The target is a relaxase/mobilization nuclease domain-containing protein from Oscillospiraceae.

Target sequence: MPCLKIVPESYVNSDALDCLVHKYIYPKSHTIGGLSVDPAHAAEQMKLVKQLWYKENGSQLLHFILAFSPWESERIKSAGELMPLAYDICSYFAEDYQIIFGVHCSRTRLWHIHFVVNSVSFTTGERLLRKNSIYLALKYHIQSCLPDGRSIPIYYN

Starting minibinder sequence: MKKKKKMRKMQKKRMKKQFDKFAKKIRKLRKRLKKGNDEGVLEEFEELYDEIVEFSDEYGEESSEEFKFLTKILKKIVKKLRKRNK

Co-folded model of the target and the binder:
Amino acid sequence: MPCLKIVPESYVNSDALDCLVHKYIYPKSHTIGGLSVDPAHAAEQMKLVKQLWYKENGSQLLHFILAFSPWESERIKSAGELMPLAYDICSYFAEDYQIIFGVHCSRTRLWHIHFVVNSVSFTTGERLLRKNSIYLALKYHIQSCLPDGRSIPIYYN
Amino acid sequence: MKKKKKMRKMQKKRMKKQFDKFAKKIRKLRKRLKKGNDEGVLEEFEELYDEIVEFSDEYGEESSEEFKFLTKILKKIVKKLRKRNK
């Protein structure tokens, strides 16, 4: 079973998107994707949405990770196998929030998918709330995207 | 050579000012919706979309990707508003 990890950092620095996307997601990912944003220009387009809604301060993004166990990772042959699942997970947010992801295999050969969600809605300008009810709803959406529908654990650390 | 660089800088500055103007109009319309005043807002969004398209067409290939992105956002907003109206 994969697990859901909510990255607890608030990401309040004005350069948080640039740093996470350009210095971590792009160089470490085997493949990238996104919905409601061009994944190759994600940081720029997400910042344009903040500019549009005059909400460039505060929390810049929500960062969460879907991490696969060693057993599951042994059975994943390529990043391409994870792309449909990543897009299904993105659909939870994409009607109102831009989201990108990067599929990465670690040095210990563990697969994981990093998701980065803009903190400001492109349709409404509302800020994405960092509440447990939102994370629980995300967990249930991810479970609905998995073939066996088994419960996945959430970590907040 | 230096004249072309200076003209591009001035055009980029004008494009930034125009983007901020359009953004302010979008925010004002959205604020009216949030207050529950829906009257005429859909029509004003549609007029603003046309204005942005006209501005972008006037500058042709020199139009920034920012205005193309802005029109995509407006299309999504209008589409959601039309769905709400049954």
């Amino acid at each position: 079973m994969p697990c859901l990890k909510i990255v607890p950092e608030s990401y309040v620095n004005s350069d948080a998107l640039d740093c996470l996307v350009h210095k971590y997601i792009y160089p470490k990912s085997h493949t990238i994707g996104g919905l409601s944003v061009d994944p190759a220009h994600a940081a720029e387009q997400m910042k344009l949405v903040k500019q549009l809604w005059y909400k460039e301060n505060g929390s810049q993004l929500l960062h969460f990770i879907l991490a696969f166990s060693p057993w599951e990772s042994e059975r994943i042959k390529s990043a391409g196998e994870l792309m449909p699942l990543a897009y299904d997970i993105c659909s939870y947010f994409a009607e109102d929030y831009q989201i990108i992801f990067g599929v990465h295999c670690s040095r210990t050969r563990l697969w994981h998918i990093h998701f980065v969600v803009n903190s400001v809605s492109f349709t409404t300008g509302e800020r994405l709330l960092r509440k447990n009810s939102i994370y629980l709803a995300l967990k249930y959406h991810i479970q609905s995207c998995l073939p066996d529908g088994r419960s996945i654990p959430i970590y907040y650390n | 050579m230096k004249k072309k660089k200076k003209m591009r800088k001035m055009q980029k500055k004008r494009m930034k000012k125009q983007f901020d103007k359009f953004a302010k109009k979008i925010r004002k319309l959205r604020k009216r919706l949030k207050k529950g005043n829906d009257e005429g807002v859909l029509e004003e969004f549609e007029e603003l979309y046309d204005e942005i398209v006209e501005f972008s067409d006037e500058y042709g290939e020199e139009s920034s990707e920012e205005f193309k992105f802005l029109t995509k956002i407006l299309k999504k907003i209008v589409k959601k508003l039309r769905k709400r109206n049954k």

All structures and binding outcomes described here are computed predictions, and none has been tested by experiment.

## Mutant 1: I26F and E66Q

Together, I26F and E66Q are predicted to impair binding severely. In the starting design, Ile26 on binder helix 1 rests against target Leu52 and Trp53, while Glu66 on helix 3 lies against target Leu48. The mutant cannot be placed on the target with confidence, so there are no new contacts to inspect. A phenylalanine ring may be too bulky for the space isoleucine fills, but the loss of charge at position 66 could also matter. The starting design is kept.

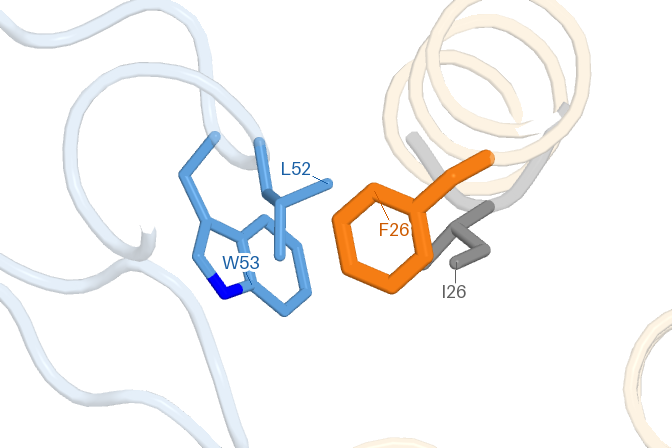
Binder substitution I26F beside target Leu52 and Trp53, with the old side chain in gray, the new one in orange and target residues in blue. Dashes in these pictures mark polar contacts in a single prediction; the description keeps to bonds found in a majority of the models.

## Mutant 2: A23V and K80R

The mutant carrying A23V and K80R is predicted to bind far worse. Binder Ala23, on helix 1, sets its methyl group against target Leu52. Binder Lys80, on helix 3, forms a salt bridge with target Asp96 and leans on Thr123. Both substitutions look conservative, yet no reliable bound arrangement emerges. Branched valine might crowd Leu52, or arginine's broader tip might fit poorly beside Asp96; the pair does not tell us which. Neither is retained.

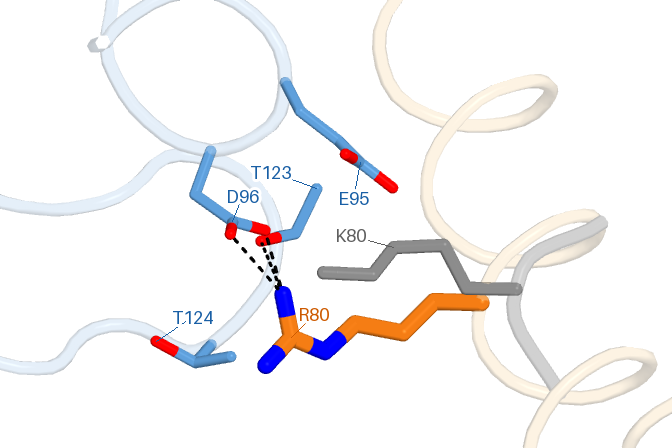
Binder substitution K80R with target Glu95, Asp96, Thr123 and Thr124.

## Mutant 3: R27A and R30Y

Combining R27A with R30Y is computed to be highly unfavorable. Both arginines sit on binder helix 1. Arg27 hydrogen-bonds to the backbone of target Leu52 and lies along Trp53 and Tyr54, while Arg30 touches target Trp53 and Thr124. Alanine has neither arginine's reach nor a side-chain hydrogen-bond donor, and tyrosine replaces a flexible cation with a rigid, neutral ring. The mutant's placement is too uncertain to show which change matters, and the starting design stands.

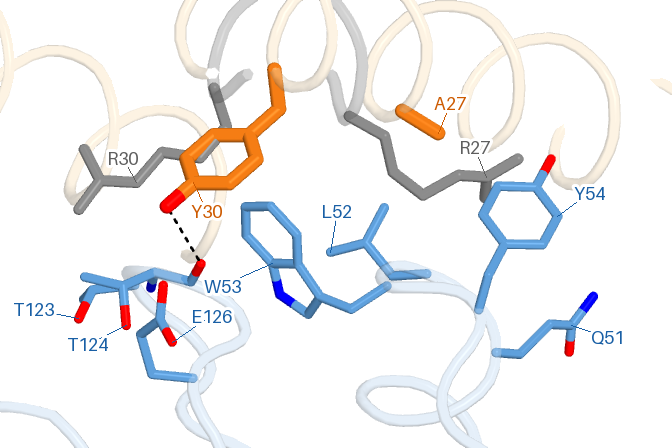
Binder substitutions R27A and R30Y with target residues including Leu52, Trp53, Tyr54 and Thr124.

## Mutant 4: K76R

K76R is predicted to improve binding. Lys76, on binder helix 3, rests on target Phe122. Arginine keeps that contact and adds hydrogen bonds to target Ser36 and to the backbone of Ala94 and Glu95. Nearby, binder Ile73 gains a contact with target Leu52.

The likely explanation is arginine's guanidinium group, which can donate hydrogen bonds across a wider span than lysine's amine while the side chain still covers the aromatic ring. This mutant becomes the best design so far, and K76R is carried forward.

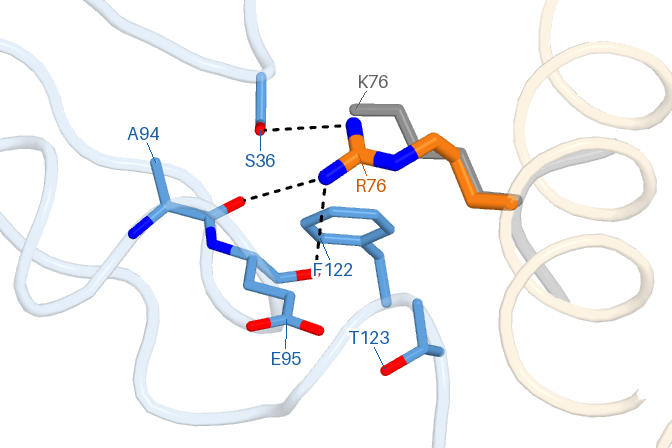
Binder substitution K76R with target Ser36, Ala94, Glu95, Phe122 and Thr123.

## Mutant 5: A23S

Against the K76R design, A23S is predicted to be deleterious. Binder Ser23 touches target Leu52 just as alanine does, and binder Arg30 even gains a salt bridge with target Glu126. A preserved contact need not be an equally good one, however: a hydroxyl pressed against leucine probably loses access to water with little in return. Ala23 stays.

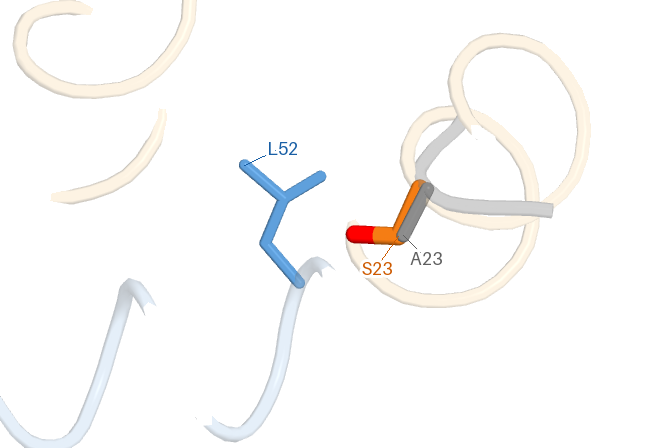
Binder substitution A23S next to target Leu52.

## Mutant 6: R27H

With R27H, the design is predicted to bind much worse. Binder His27 still meets target Tyr54, but gives up arginine's contact with Trp53 and its hydrogen bond to the Leu52 backbone. Binder Ile73 also loses touch with Leu52. Salt bridges appear from binder Arg30 to target Glu126 and from binder Lys83 to target Glu95, but do not appear to compensate. Histidine is probably too short to do arginine's work here, and Arg27 is kept.

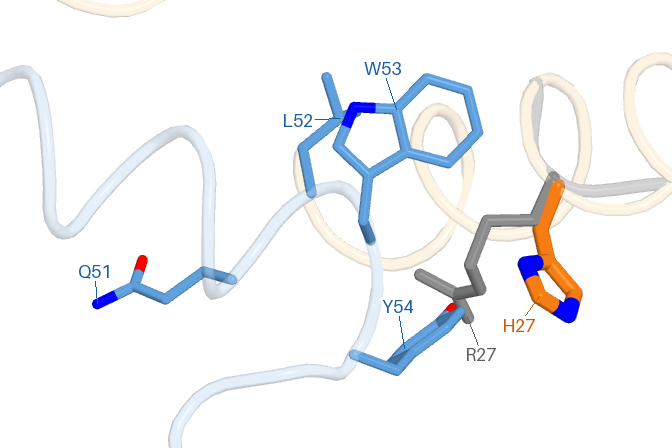
Binder substitution R27H with target Gln51, Leu52, Trp53 and Tyr54.

## Mutant 7: R30K

R30K is computed to be unfavorable. Binder Lys30 keeps the positive charge and touches the same target residues, Trp53 and Thr124, so the contacts alone do not explain the result. One possibility is that arginine's flat tip lies against tryptophan better than lysine's compact amine does. The substitution is dropped.

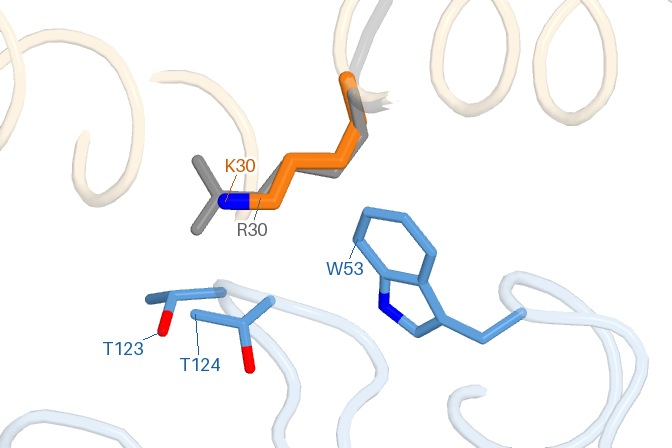
Binder substitution R30K with target Trp53, Thr123 and Thr124.

## Mutant 8: A23S and I26V

Pairing A23S with I26V is predicted to impair binding. Binder Ser23 now hydrogen-bonds to the backbone of target Leu52 as well as touching that residue, and binder Val26 still reaches target Leu52 and Trp53. Valine is a carbon smaller than isoleucine and may fill the space less well. But A23S is already unfavorable alone, so the decline cannot be pinned on I26V. The K76R design remains the best design so far.

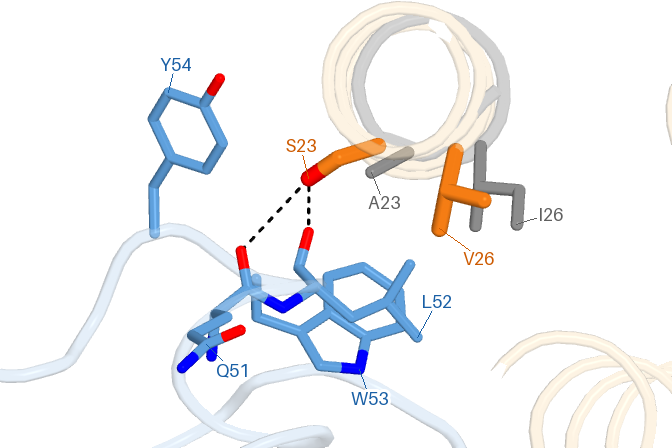
Binder substitutions A23S and I26V with target Gln51, Leu52, Trp53 and Tyr54.

## Mutant 9: K80V

K80V is predicted to be strongly deleterious. Binder Val80 stays against target Thr123, but a short, uncharged side chain cannot keep the salt bridge to Asp96. Binder Leu70 and Ile73 both lose contact with target Leu52.

Meanwhile, binder Arg84 pairs with target Glu95 and Asp96, and binder Arg30 with target Glu126. This suggests that salt bridges elsewhere cannot replace the one from Lys80 and the hydrophobic packing lost along with it. Lys80 is retained.

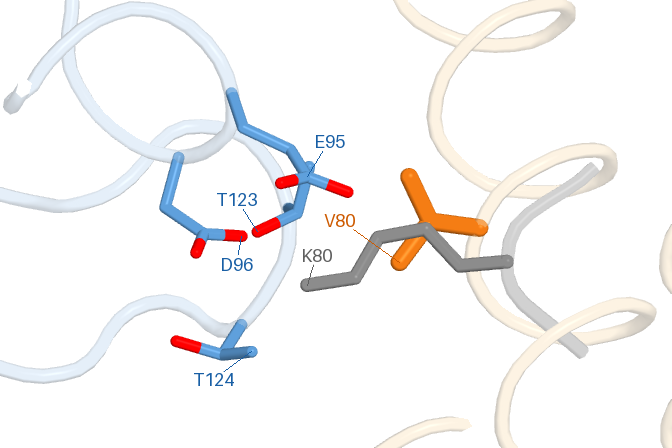
Binder substitution K80V with target Glu95, Asp96, Thr123 and Thr124.

## Mutant 10: A23S and E65R

The combination of A23S and E65R is predicted to bind far worse. Binder Ser23 again touches target Leu52 and hydrogen-bonds to its backbone. On binder helix 3, Glu65 has no lasting contact with the target, whereas Arg65 reaches target His41. Binder Ile73 loses its contact with Leu52. The decline is larger than with A23S alone, so the new His41 contact seems to offer no rescue in this setting. This mutant is set aside.

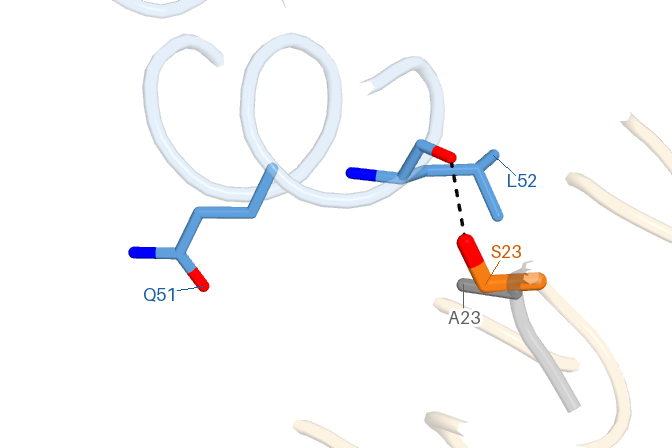
Binder substitution A23S with target Gln51 and Leu52.

## Mutant 11: F19M

F19M is computed to be very unfavorable. In the best design so far, Phe19 on binder helix 1 covers target Leu48 and Gln51. With methionine there, the model finds no dependable way to seat the binder. Methionine is hydrophobic too, but its thin, flexible chain may be a poor substitute for a broad ring lying on a helix. Phe19 stays.

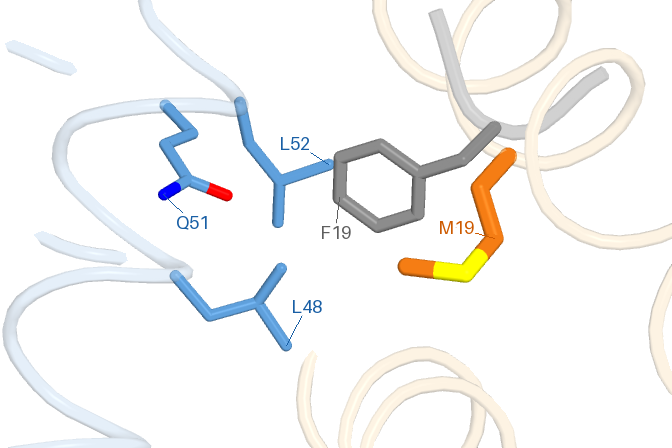
Binder substitution F19M with target Leu48, Gln51 and Leu52.

## Mutant 12: F19L

F19L is predicted to impair binding greatly. The ring that meets target Leu48 and Gln51 is again removed, and again the bound arrangement is uncertain. Since neither a flexible nor a branched hydrophobic side chain stands in for binder Phe19, its size or flat shape probably matters beyond hydrophobicity alone. The best design so far is unchanged.

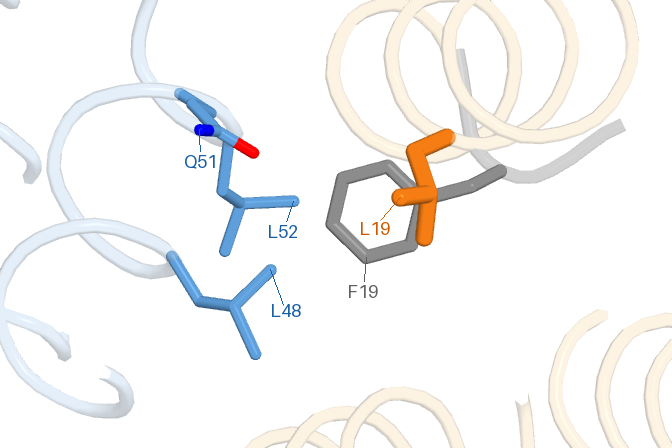
Binder substitution F19L with target Leu48, Gln51 and Leu52.

## Mutant 13: K16H

The K16H mutant is predicted to bind worse. Lys16, on binder helix 1, only grazes target Gln51, and His16 makes no persistent contact. So faint an interaction explains little. Losing a positive charge, or histidine's weaker tendency to form a helix, could contribute. Lys16 is kept.

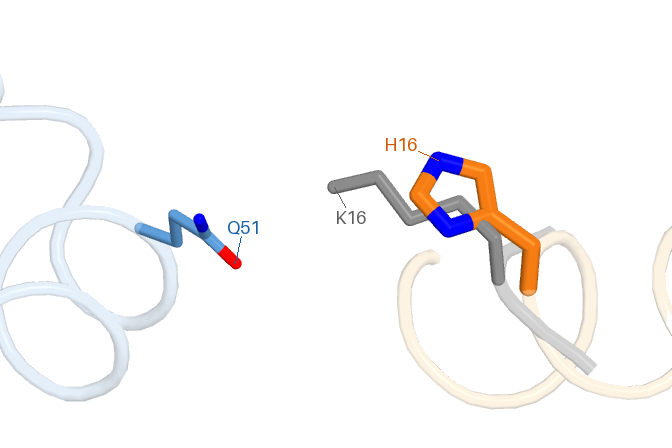
Binder substitution K16H near target Gln51.

## Mutant 14: R27W and K80N

R27W and K80N together are predicted to be highly deleterious, and they leave no trustworthy model of the complex. Tryptophan is unlikely to reproduce the hydrogen bond from binder Arg27 to the target Leu52 backbone, and neutral asparagine cannot form the salt bridge from binder Lys80 to target Asp96. R27H and K80V each fare badly alone, so either position could be responsible. Neither substitution is carried forward.

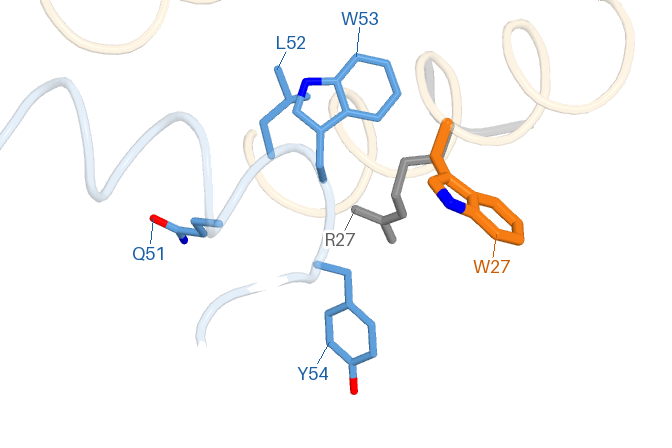
Binder substitution R27W, laid onto the earlier design's pose, with target Gln51, Leu52, Trp53 and Tyr54.

## Mutant 15: R30H and E65R

R30H combined with E65R is predicted to be beneficial. Binder His30 keeps arginine's contacts with target Trp53 and Thr124, while binder Arg65 just brushes target His41. Binder Lys83 gains a salt bridge with target Glu95, although binder Ile26 loses contact with target Trp53, and binder Ile73 with target Leu52.

Histidine, like arginine and unlike lysine, offers a flat group that may suit Trp53. Tyrosine is flat too, but it is larger, and its poor outcome comes together with R27A. Neither R30H nor E65R is tested alone, and E65R also appears in the strongly unfavorable mutant 10, so the credit belongs to the pair. Both are kept.

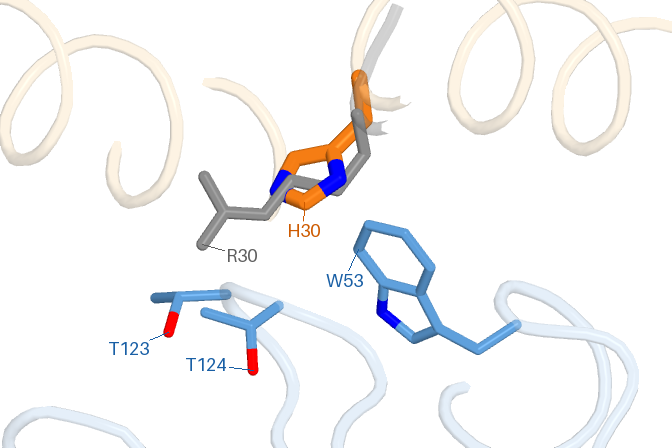
Binder substitution R30H with target Trp53, Thr123 and Thr124.

## The resulting design

The best design overall is mutant 15, which carries R30H, E65R and K76R and is predicted to bind better than the starting design, with a confidently modelled interface.

Final sequence: MKKKKKMRKMQKKRMKKQFDKFAKKIRKLHKRLKKGNDEGVLEEFEELYDEIVEFSDEYGEESSREFKFLTKILKRIVKKLRKRNK

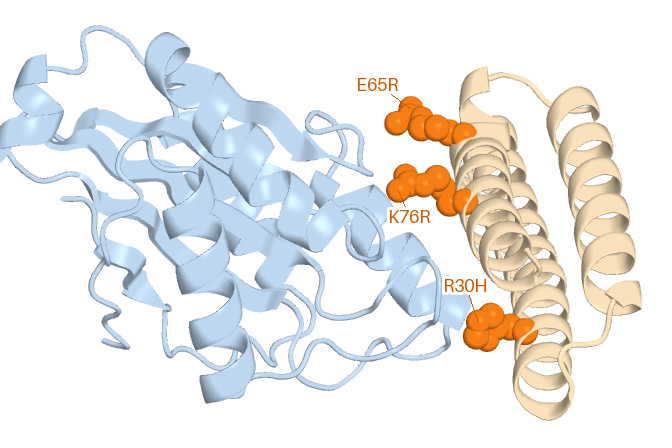
The whole final complex, with the target in pale blue, the binder in pale orange and the side chains introduced by R30H, E65R and K76R as orange spheres.

## What this target wants from a binder

The predictions favor close hydrophobic packing on the target helix that bears Leu48, Val49, Leu52 and Trp53. On binder helix 1, that means an aromatic ring at Phe19, a small nonpolar side chain at Ala23 and an aliphatic one at Ile26. Arg27 supplies a long hydrogen-bond donor for the target Leu52 backbone, and position 30 accepts arginine or, alongside E65R, histidine. Binder Phe69, Leu70, Ile73 and Ile77 extend the nonpolar face toward target Phe122 and Thr123, though their alternatives are untested.

At the target's loops, the predictions favor long, basic side chains. The clearest gain is binder Arg76, which in the final design covers target Phe122 and hydrogen-bonds to Ser36 and the Ala94 backbone. Binder Lys80 pairs with target Asp96, and binder Lys34 and Lys83 pair with target Glu126 and Glu95, respectively.

The predictions argue against removing the ring at binder position 19, adding a hydroxyl at 23, shortening 27 or 80, and placing lysine at 30 or histidine at 16. They also caution against judging a mutant by its new salt bridges or hydrogen bonds, since several gain these and are still predicted to bind worse.